Mutating a nanobody against a putative Fis-like DNA-binding protein

Target, a putative Fis-like DNA-binding protein from Gammaproteobacteria: MDVPSFEQEQSGEPASSGNLASGCVLAESVRNALDQYFETLDGQSSHDLYALVMNEVERPLLACVLERCNGNQSRAAALLGLNRATLRKKLRAHGLISENGHGNGNGAQR

Starting nanobody, numbered sequentially along the chain: QVQLVETGGGLVQPGGSLRLSCTASGFTVRNYNMTWYRQAPGKQRELVAVIPANSDRTNYTDSVRGRFTISRDNTKNMVYLQMNSLKPEDTAVYYCNVLFRNSWGQGTQVTVSS

Computed backbone of the complex, before any changes:
């Protein structure tokens, strides 16, 4: 008995097979964004690309994990494998927590 | 709803200046890498300028460096493109966007007559 969905689709979806990055949602998303970006440069130079890309990837990563942890920064840091101070700095840079009331005691709320 | 509305385009003589404005709603421009792009008829959309999140370290394509300045007003949630020493090759529809975002507004037409 053939597995009809992927076998019957080899003509309708020919570009999706034979490549590990094909079907890897995160890898494809990054590749597609960069392909489009490089097309818009039209051969001109680009600066700070690593930082620009990582900023856009990092924001949803941190936001999603923090939401899953119900705003608990200590749990989010543990899940991410980051120390708490590093996570807090990144969260502030992305506007995911308030800079208001910063001190040793703000980690529980931020 | 995320919206970006571009204004300030118009007809200008070579050597002239224009200031484009981008009004953002639905998100805070301070926390995002904000960009200006342009598209001339029959050509691909090309990057013009970037102002990174939480930073004033702006970046420009070679063709506009020294003539254009991107800036951001976080209190008004707006992004600007000051365009000086305009040339006919700057004629295009200009778009404001978040870097890597694939949804576009109407843009604003800039025409530099030669």
């Amino acid at each position: 008995m053939d597995v009809p969905s992927f076998e019957q689709e080899q003509s309708g979806e020919p570009a999706s097979s034979g490549n590990l990055a094909s079907g890897c949602v995160l890898a494809e998303s990054v590749r597609n964004a960069l392909d489009q970006y490089f097309e818009t440069l039209d051969g001109q130079s680009s600066h700070d690309l690593y930082a620009l890309v990582m900023n856009e990837v990092e924001r949803p990563l941190l936001a999603c994990v923090l939401e899953r942890c119900n705003g608990n920064q200590s749990r989010a840091a543990a899940l991410l494998g980051l120390n708490r101070a590093t996570l807090r700095k990144k969260l502030r840079a992305h506007g995911l927590i308030s800079e208001n009331g910063h001190g040793n005691g703000n980690g529980a709320q931020r | 709803q995320v919206q970006l509305v571009e204004t300030g385009g118009g007809l200008v003589q070579p050597g002239g200046s224009l200031r484009l404005s981008c009004t953002a709603s639905g998100f805070t421009v301070r926390n995002y890498n904000m960009t200006w792009y342009r598209q001339a008829p029959g050509k691909q959309r090309e990057l013009v300028a970037v102002i990174p999140a939480n930073s004033d370290r702006t970046n420009y394509t070679d063709s506009v460096r020294g003539r254009f300045t991107i800036s951001r007003d976080n209190t008004k949630n707006m992004v600007y493109l000051q365009m000086n020493s305009l040339k006919p090759e700057d004629t295009a529809v200009y778009y404001c966007n978040v870097l890597f975002r694939n949804s576009w507004g109407q843009g604003t037409q800039v025409t530099v007559s030669s």

All structures here were predicted, and the binding outcomes were computed from them rather than measured.

1. The first mutation was L99->F in the binder's CDR3, where leucine rested against target Y37 and L52. It left the predicted hold on the target far looser. The variant could not be placed on the target with confidence, so contacts offered no explanation, though the ring may have been too bulky. The starting design was kept.

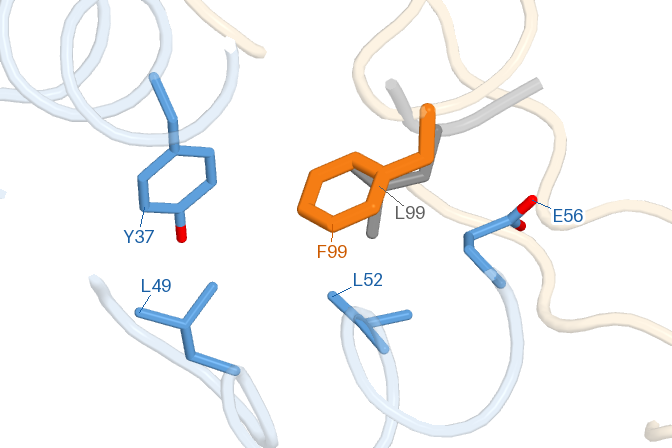
L99->F beside target Y37, L52 and E56, with the old side chain in gray, the new one in orange and target residues in blue. Dashes in these pictures mark polar contacts in a single prediction; the description keeps to bonds found in a majority of the models.

2. N31->I changed a CDR1 asparagine that touched target H94 and hydrogen-bonded through its backbone to target R59. The mutation was unfavorable for predicted binding and was dropped. Isoleucine kept the backbone bond but lost H94, suggesting that its branched shape suited this surface poorly.

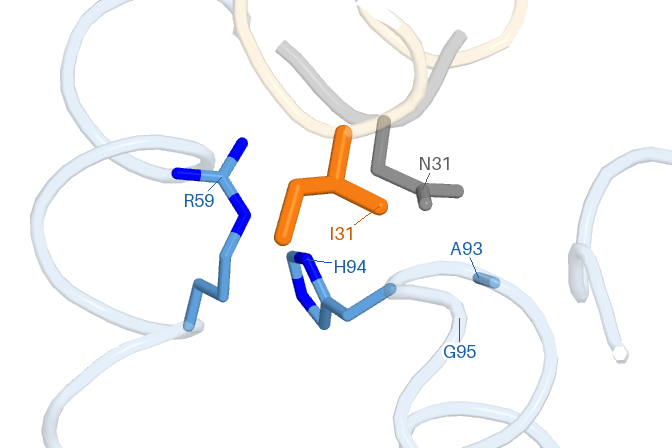
N31->I with target R59, A93, H94 and G95.

3. N31->Y replaced the same asparagine, next to target H94 and R59. Predicted binding improved, making this the best design so far. Tyrosine retained the backbone bond and lay across target A93, H94 and G95. Elsewhere, binder Q44 gained a hydrogen bond to the backbone of target E39, while binder V50 and T61 lost packing contacts. The ring probably helped by covering more of this helix end.

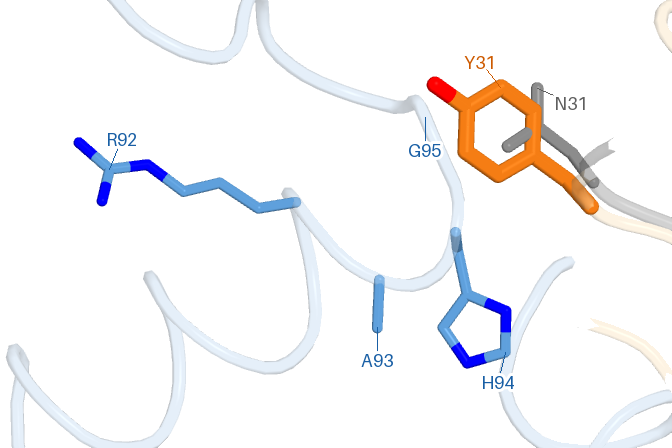
N31->Y with target R92, A93, H94 and G95.

4. F100->M altered the CDR3 phenylalanine that sat among target A33, L34, Y37, V53 and E56. Built from the best design so far, the variant was predicted to be a much weaker binder and was set aside. No reliable binding arrangement emerged. A slim, flexible methionine may have been unable to replace a broad ring on this largely nonpolar patch.

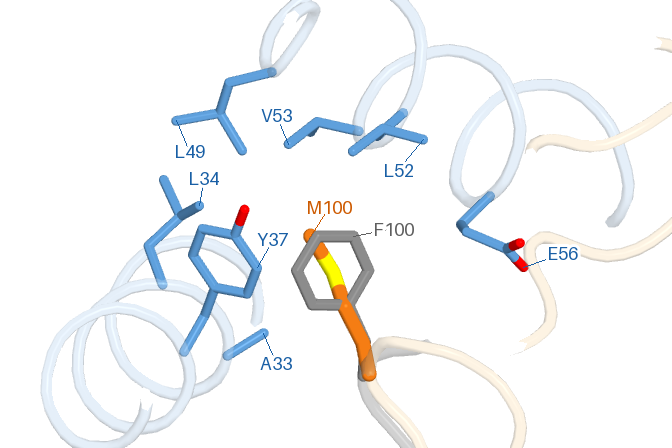
F100->M laid onto the earlier design's pose, with target A33, L34, Y37, V53 and E56.

5. Y32->W enlarged a CDR1 ring that leaned on target R59. The modelled grip was looser than that of the best design so far, so tyrosine stayed. Tryptophan still met R59, and binder D62 gained contact with target Q44. However, binder N33 lost its backbone bond to target E56, binder Q44 its bond to target E39, and binder L47 its contact with target L41. The larger ring may have shifted the surrounding interface.

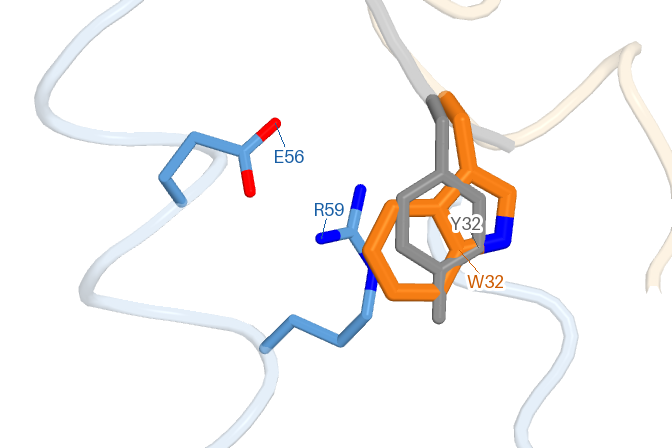
Y32->W with target E56 and R59.

6. Y32->R put a positive charge in place of that tyrosine against target R59. This was favorable for computed binding and was carried forward. Arginine still lay against R59 and added a salt bridge to target E56. That pairing apparently outweighed both the nearby like charge and the loss of the bond between binder Q44 and target E39.

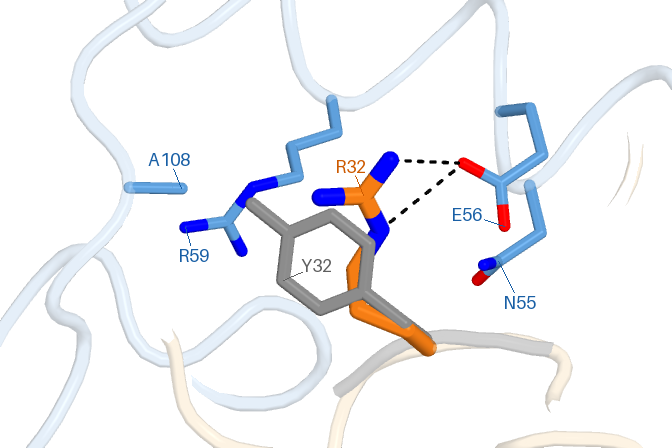
Y32->R with target N55, E56 and R59.

7. P52->L + F100->W + N102->R changed CDR2 and CDR3 together. The proline had touched target L52, the phenylalanine had occupied the patch around target A33, Y37 and V53, and the asparagine had only grazed target Q36. Predicted binding improved, and all three mutations were kept.

The new leucine reached target D48 as well as L52. Tryptophan gave up target L34 but added L52, and hydrogen-bonded to target Q36 and the A33 backbone. Arginine found no lasting partner. Binder N59 also gained a bond to target D48, binder N33 lost its backbone bond to target E56, and framework contacts rearranged. An indole offers both a wide face and a hydrogen-bond donor, which may have helped, but no mutation here was tested alone.

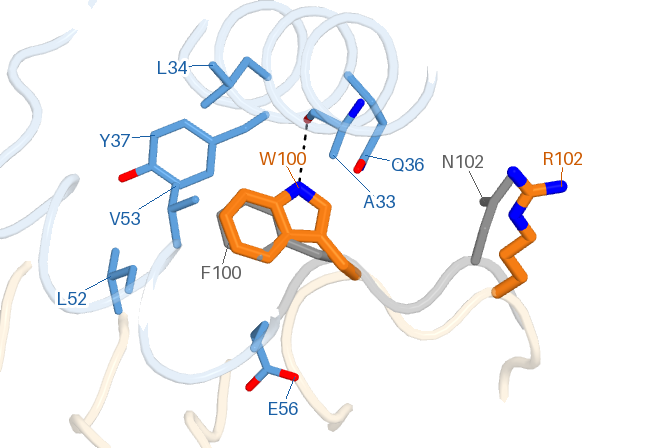
F100->W + N102->R with target A33, Q36, Y37, L52, V53 and E56.

8. Y31->R + V50->S + R57->F replaced the tyrosine covering target A93 to G95, a CDR2 valine that brushed target L52, and a CDR2 arginine salt-bridged to target D48. The variant was modelled as a far weaker binder than the best design so far and was discarded. Its position on the target was too uncertain to read contacts from. Removing both the tyrosine ring and a charge pair was a plausible cause, but the effects could not be separated.

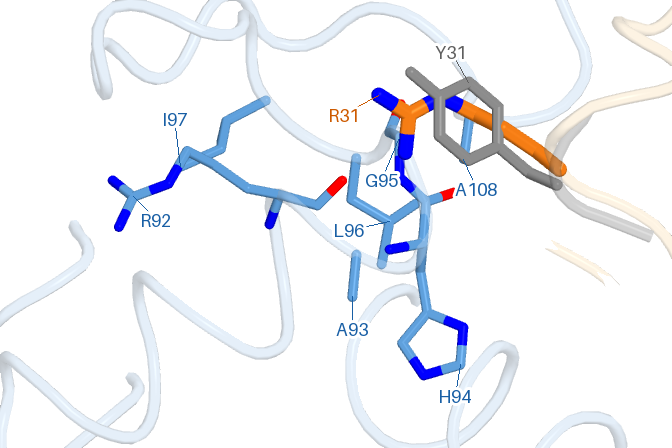
Y31->R laid onto the earlier design's pose, with target R92, A93, H94 and G95.

9. N33->D changed a CDR1 asparagine that touched target L52 and hydrogen-bonded to its backbone and to target E56. It left the predicted hold looser and was not kept. Aspartate retained the packing but neither bond, while hydrogen bonds elsewhere were both gained and lost. The likely reason was that it lacks the amide's donor group and brings a negative charge close to E56.

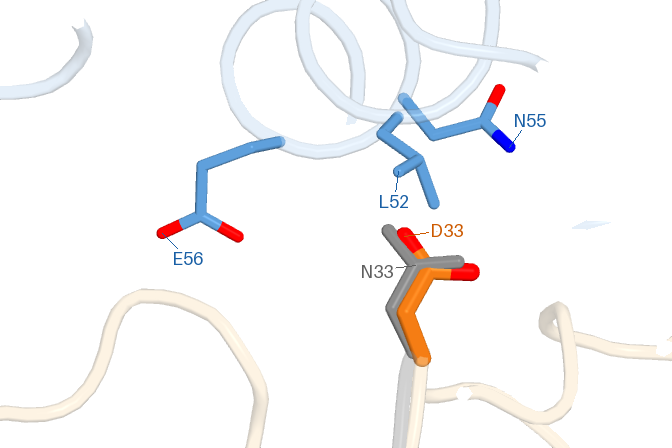
N33->D with target L52, N55 and E56.

10. Y31->S removed the ring spanning target A93, H94 and G95. The mutation was predicted to be unfavorable for binding, and tyrosine remained. Serine preserved the backbone bond to target R59 but, of those three residues, touched only H94. It was probably too small to cover the patch.

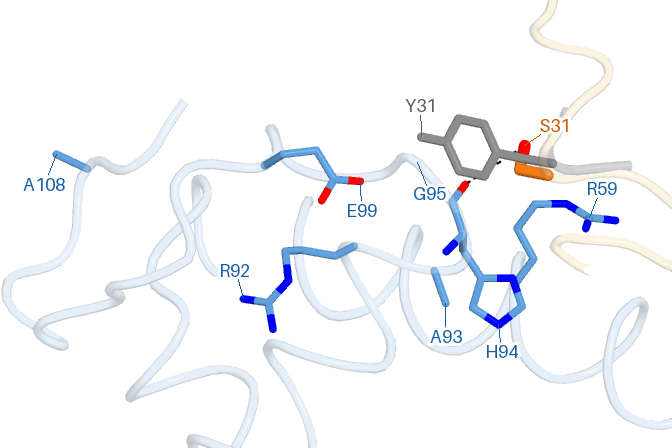
Y31->S with target R59, A93, H94 and G95.

11. G26->N + R32->Q + N54->M changed a CDR1 glycine that skimmed target Q109, the arginine paired with target E56, and a CDR2 asparagine bonded to the backbone of target A93. Computed binding worsened, and none was retained. Binder N26 made no consistent contact, glutamine hydrogen-bonded to target R59, and methionine settled against A93, which binder Y31 no longer touched. These new contacts apparently did not repay the lost salt bridge and backbone bond, though each mutation's share was unclear.

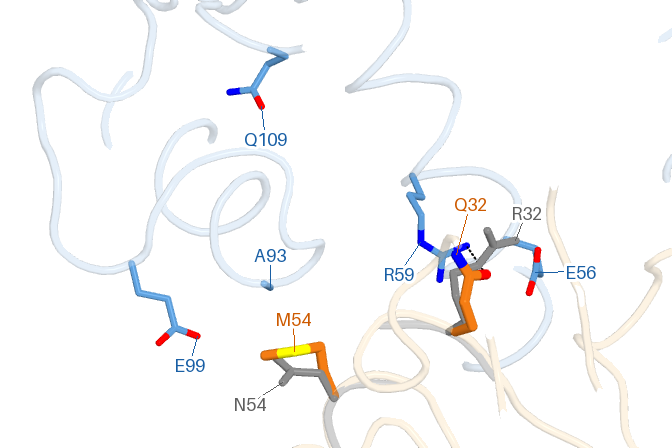
R32->Q + N54->M with target E56, R59 and A93.

12. N33->Y put a large ring where asparagine bonded to target E56 and the backbone of target L52. Made from the best design so far, this variant was expected to bind much more weakly and was dropped. The prediction gave no dependable complex to inspect. Tyrosine may simply not have fitted where a short amide approached the helix so closely.

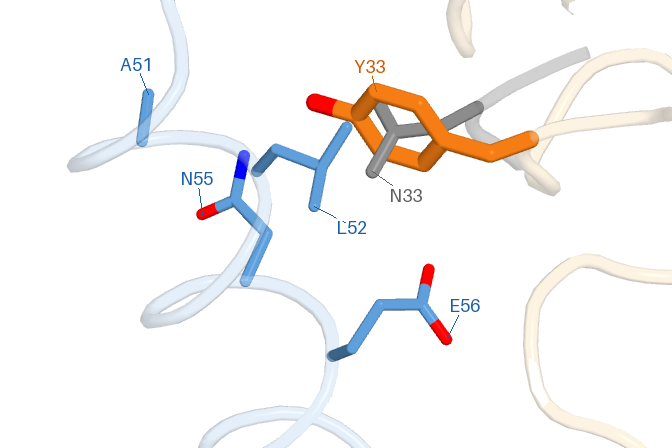
N33->Y with target A51, L52, N55 and E56.

13. Y31->Q swapped the ring on target A93, H94 and G95 for a flexible amide. The predicted hold became looser, so the best design so far was unchanged. Glutamine touched only H94 and lost the backbone bond to target R59, although binder N54 gained packing against A93. Length alone seemed no substitute for a flat aromatic face.

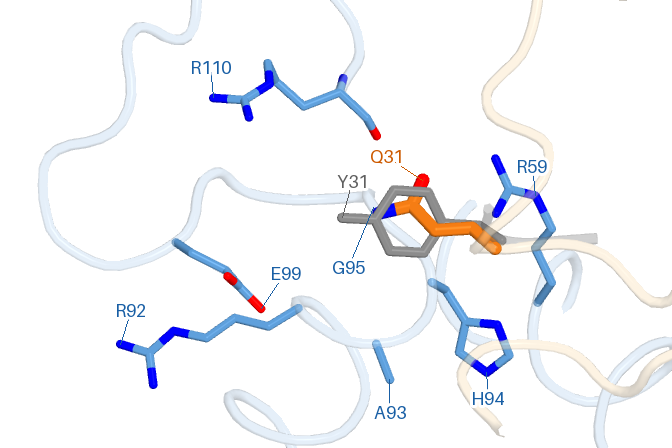
Y31->Q with target R59, A93, H94 and G95.

14. R32->Y + N54->G + R57->Y replaced the arginines paired with target E56 and D48, along with the asparagine bonded to target A93. The combination was strongly unfavorable for modelled binding and was rejected. The tyrosines rested on target R59 and D48 without salt bridges, glycine made no stable contact, and binder N59 let go of target H47 and D48. Losing several polar anchors at once probably explained the size of the drop.

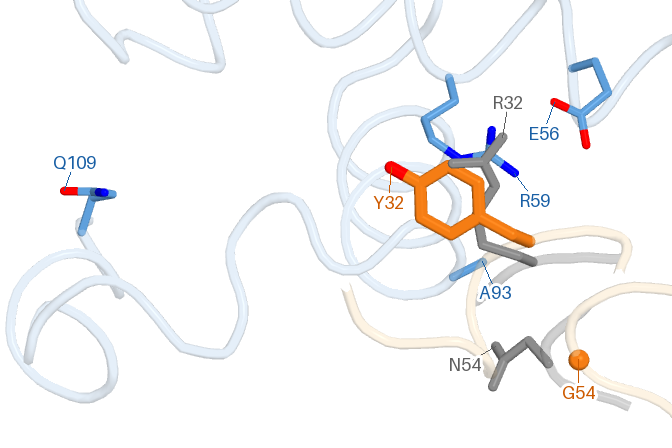
R32->Y + N54->G with target E56, R59 and A93.

15. R30->G + N33->P + W100->F changed a CDR1 arginine with no regular target partner, the asparagine bonded to target L52 and E56, and the tryptophan bonded to target A33 and Q36. Predicted binding worsened sharply, and the mutations were left behind. Glycine stayed out of contact, proline only touched E56, and phenylalanine kept most of the packing but neither hydrogen bond. Binder D62 also lost its bonds to target S45. The missing hydrogen bonds likely mattered, and proline may have strained CDR1, but this step isolated neither effect.

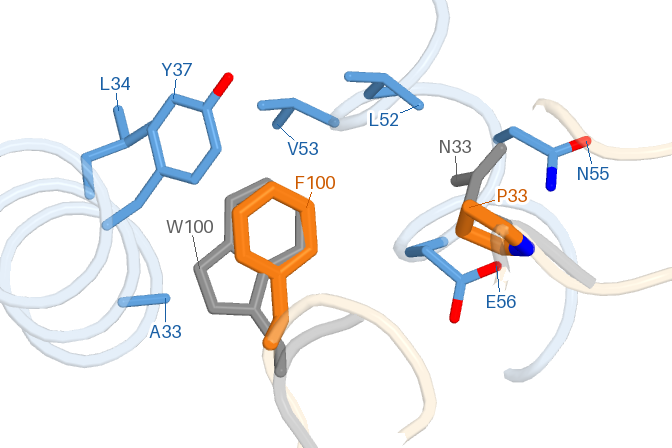
N33->P + W100->F with target A33, Y37, L52, V53 and E56.

16. T28->S + L52->N + L99->F changed a CDR1 threonine in faint contact with the target's C-terminal tail, the CDR2 leucine on target D48 and L52, and the CDR3 leucine on target Y37 and L52. The variant was predicted to be a far weaker binder than the best design so far and was not kept. Serine had no persistent contact, and asparagine traded packing for a hydrogen bond to D48. Phenylalanine touched target Y37, L52 and E56, while binder W100 lost Y37 and L52 and gained target L34. The new ring may have crowded its neighbor, which would fit step 1, though the other mutations could have contributed.

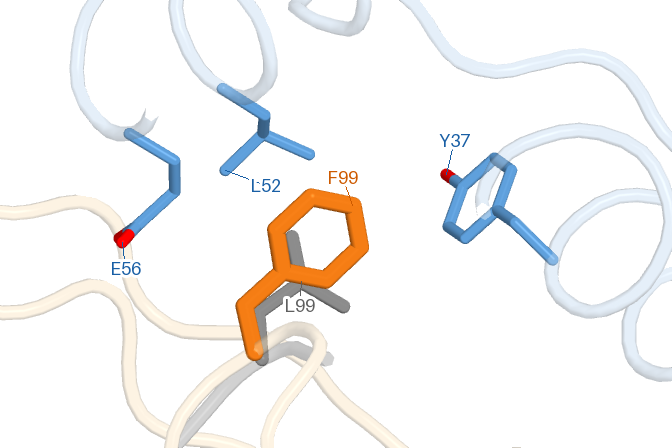
L99->F with target Y37, L52 and E56.

The best design overall came from step 7. It carried N31->Y + Y32->R + P52->L + F100->W + N102->R and was predicted to bind far better than the start, with a confidently modelled interface.

Final sequence: QVQLVETGGGLVQPGGSLRLSCTASGFTVRYRNMTWYRQAPGKQRELVAVILANSDRTNYTDSVRGRFTISRDNTKNMVYLQMNSLKPEDTAVYYCNVLWRRSWGQGTQVTVSS

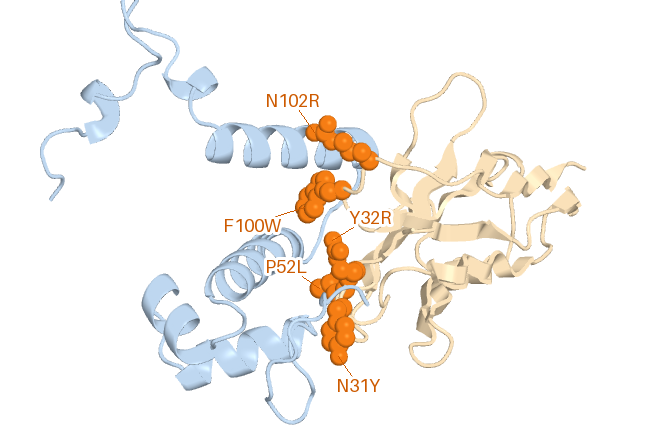
The whole final complex, with the target in pale blue, the binder in pale orange and side chains that differ from the start as orange spheres.

In the binder's CDR1, the predictions favored an aromatic face at 31 to cover target A93 to G95, arginine at 32 to pair with target E56, and asparagine at 33 to bond with E56 and the target L52 backbone. Single mutations supported each choice. In CDR3, they favored leucine at 99 beside a large aromatic at 100, together covering the surface around target Y37, L52 and V53. Tryptophan at 100 and leucine at binder position 52 were supported only as part of a combination.

The preferred CDR2 kept N54 for the target A93 backbone, and R57 and N59 for target D48, although that evidence came from grouped mutations and modelled contacts. Binder framework residues Y37, L47 and T61 to S63 also met the target between its Y37 and S45, but were never varied.

The predictions argued against the nonaromatic residues tried at binder position 31, tryptophan at 32, an acid or a bulky ring at 33, phenylalanine at 99 and methionine at 100. Every combination that removed an arginine paired with target E56 or D48 was also predicted to bind less well.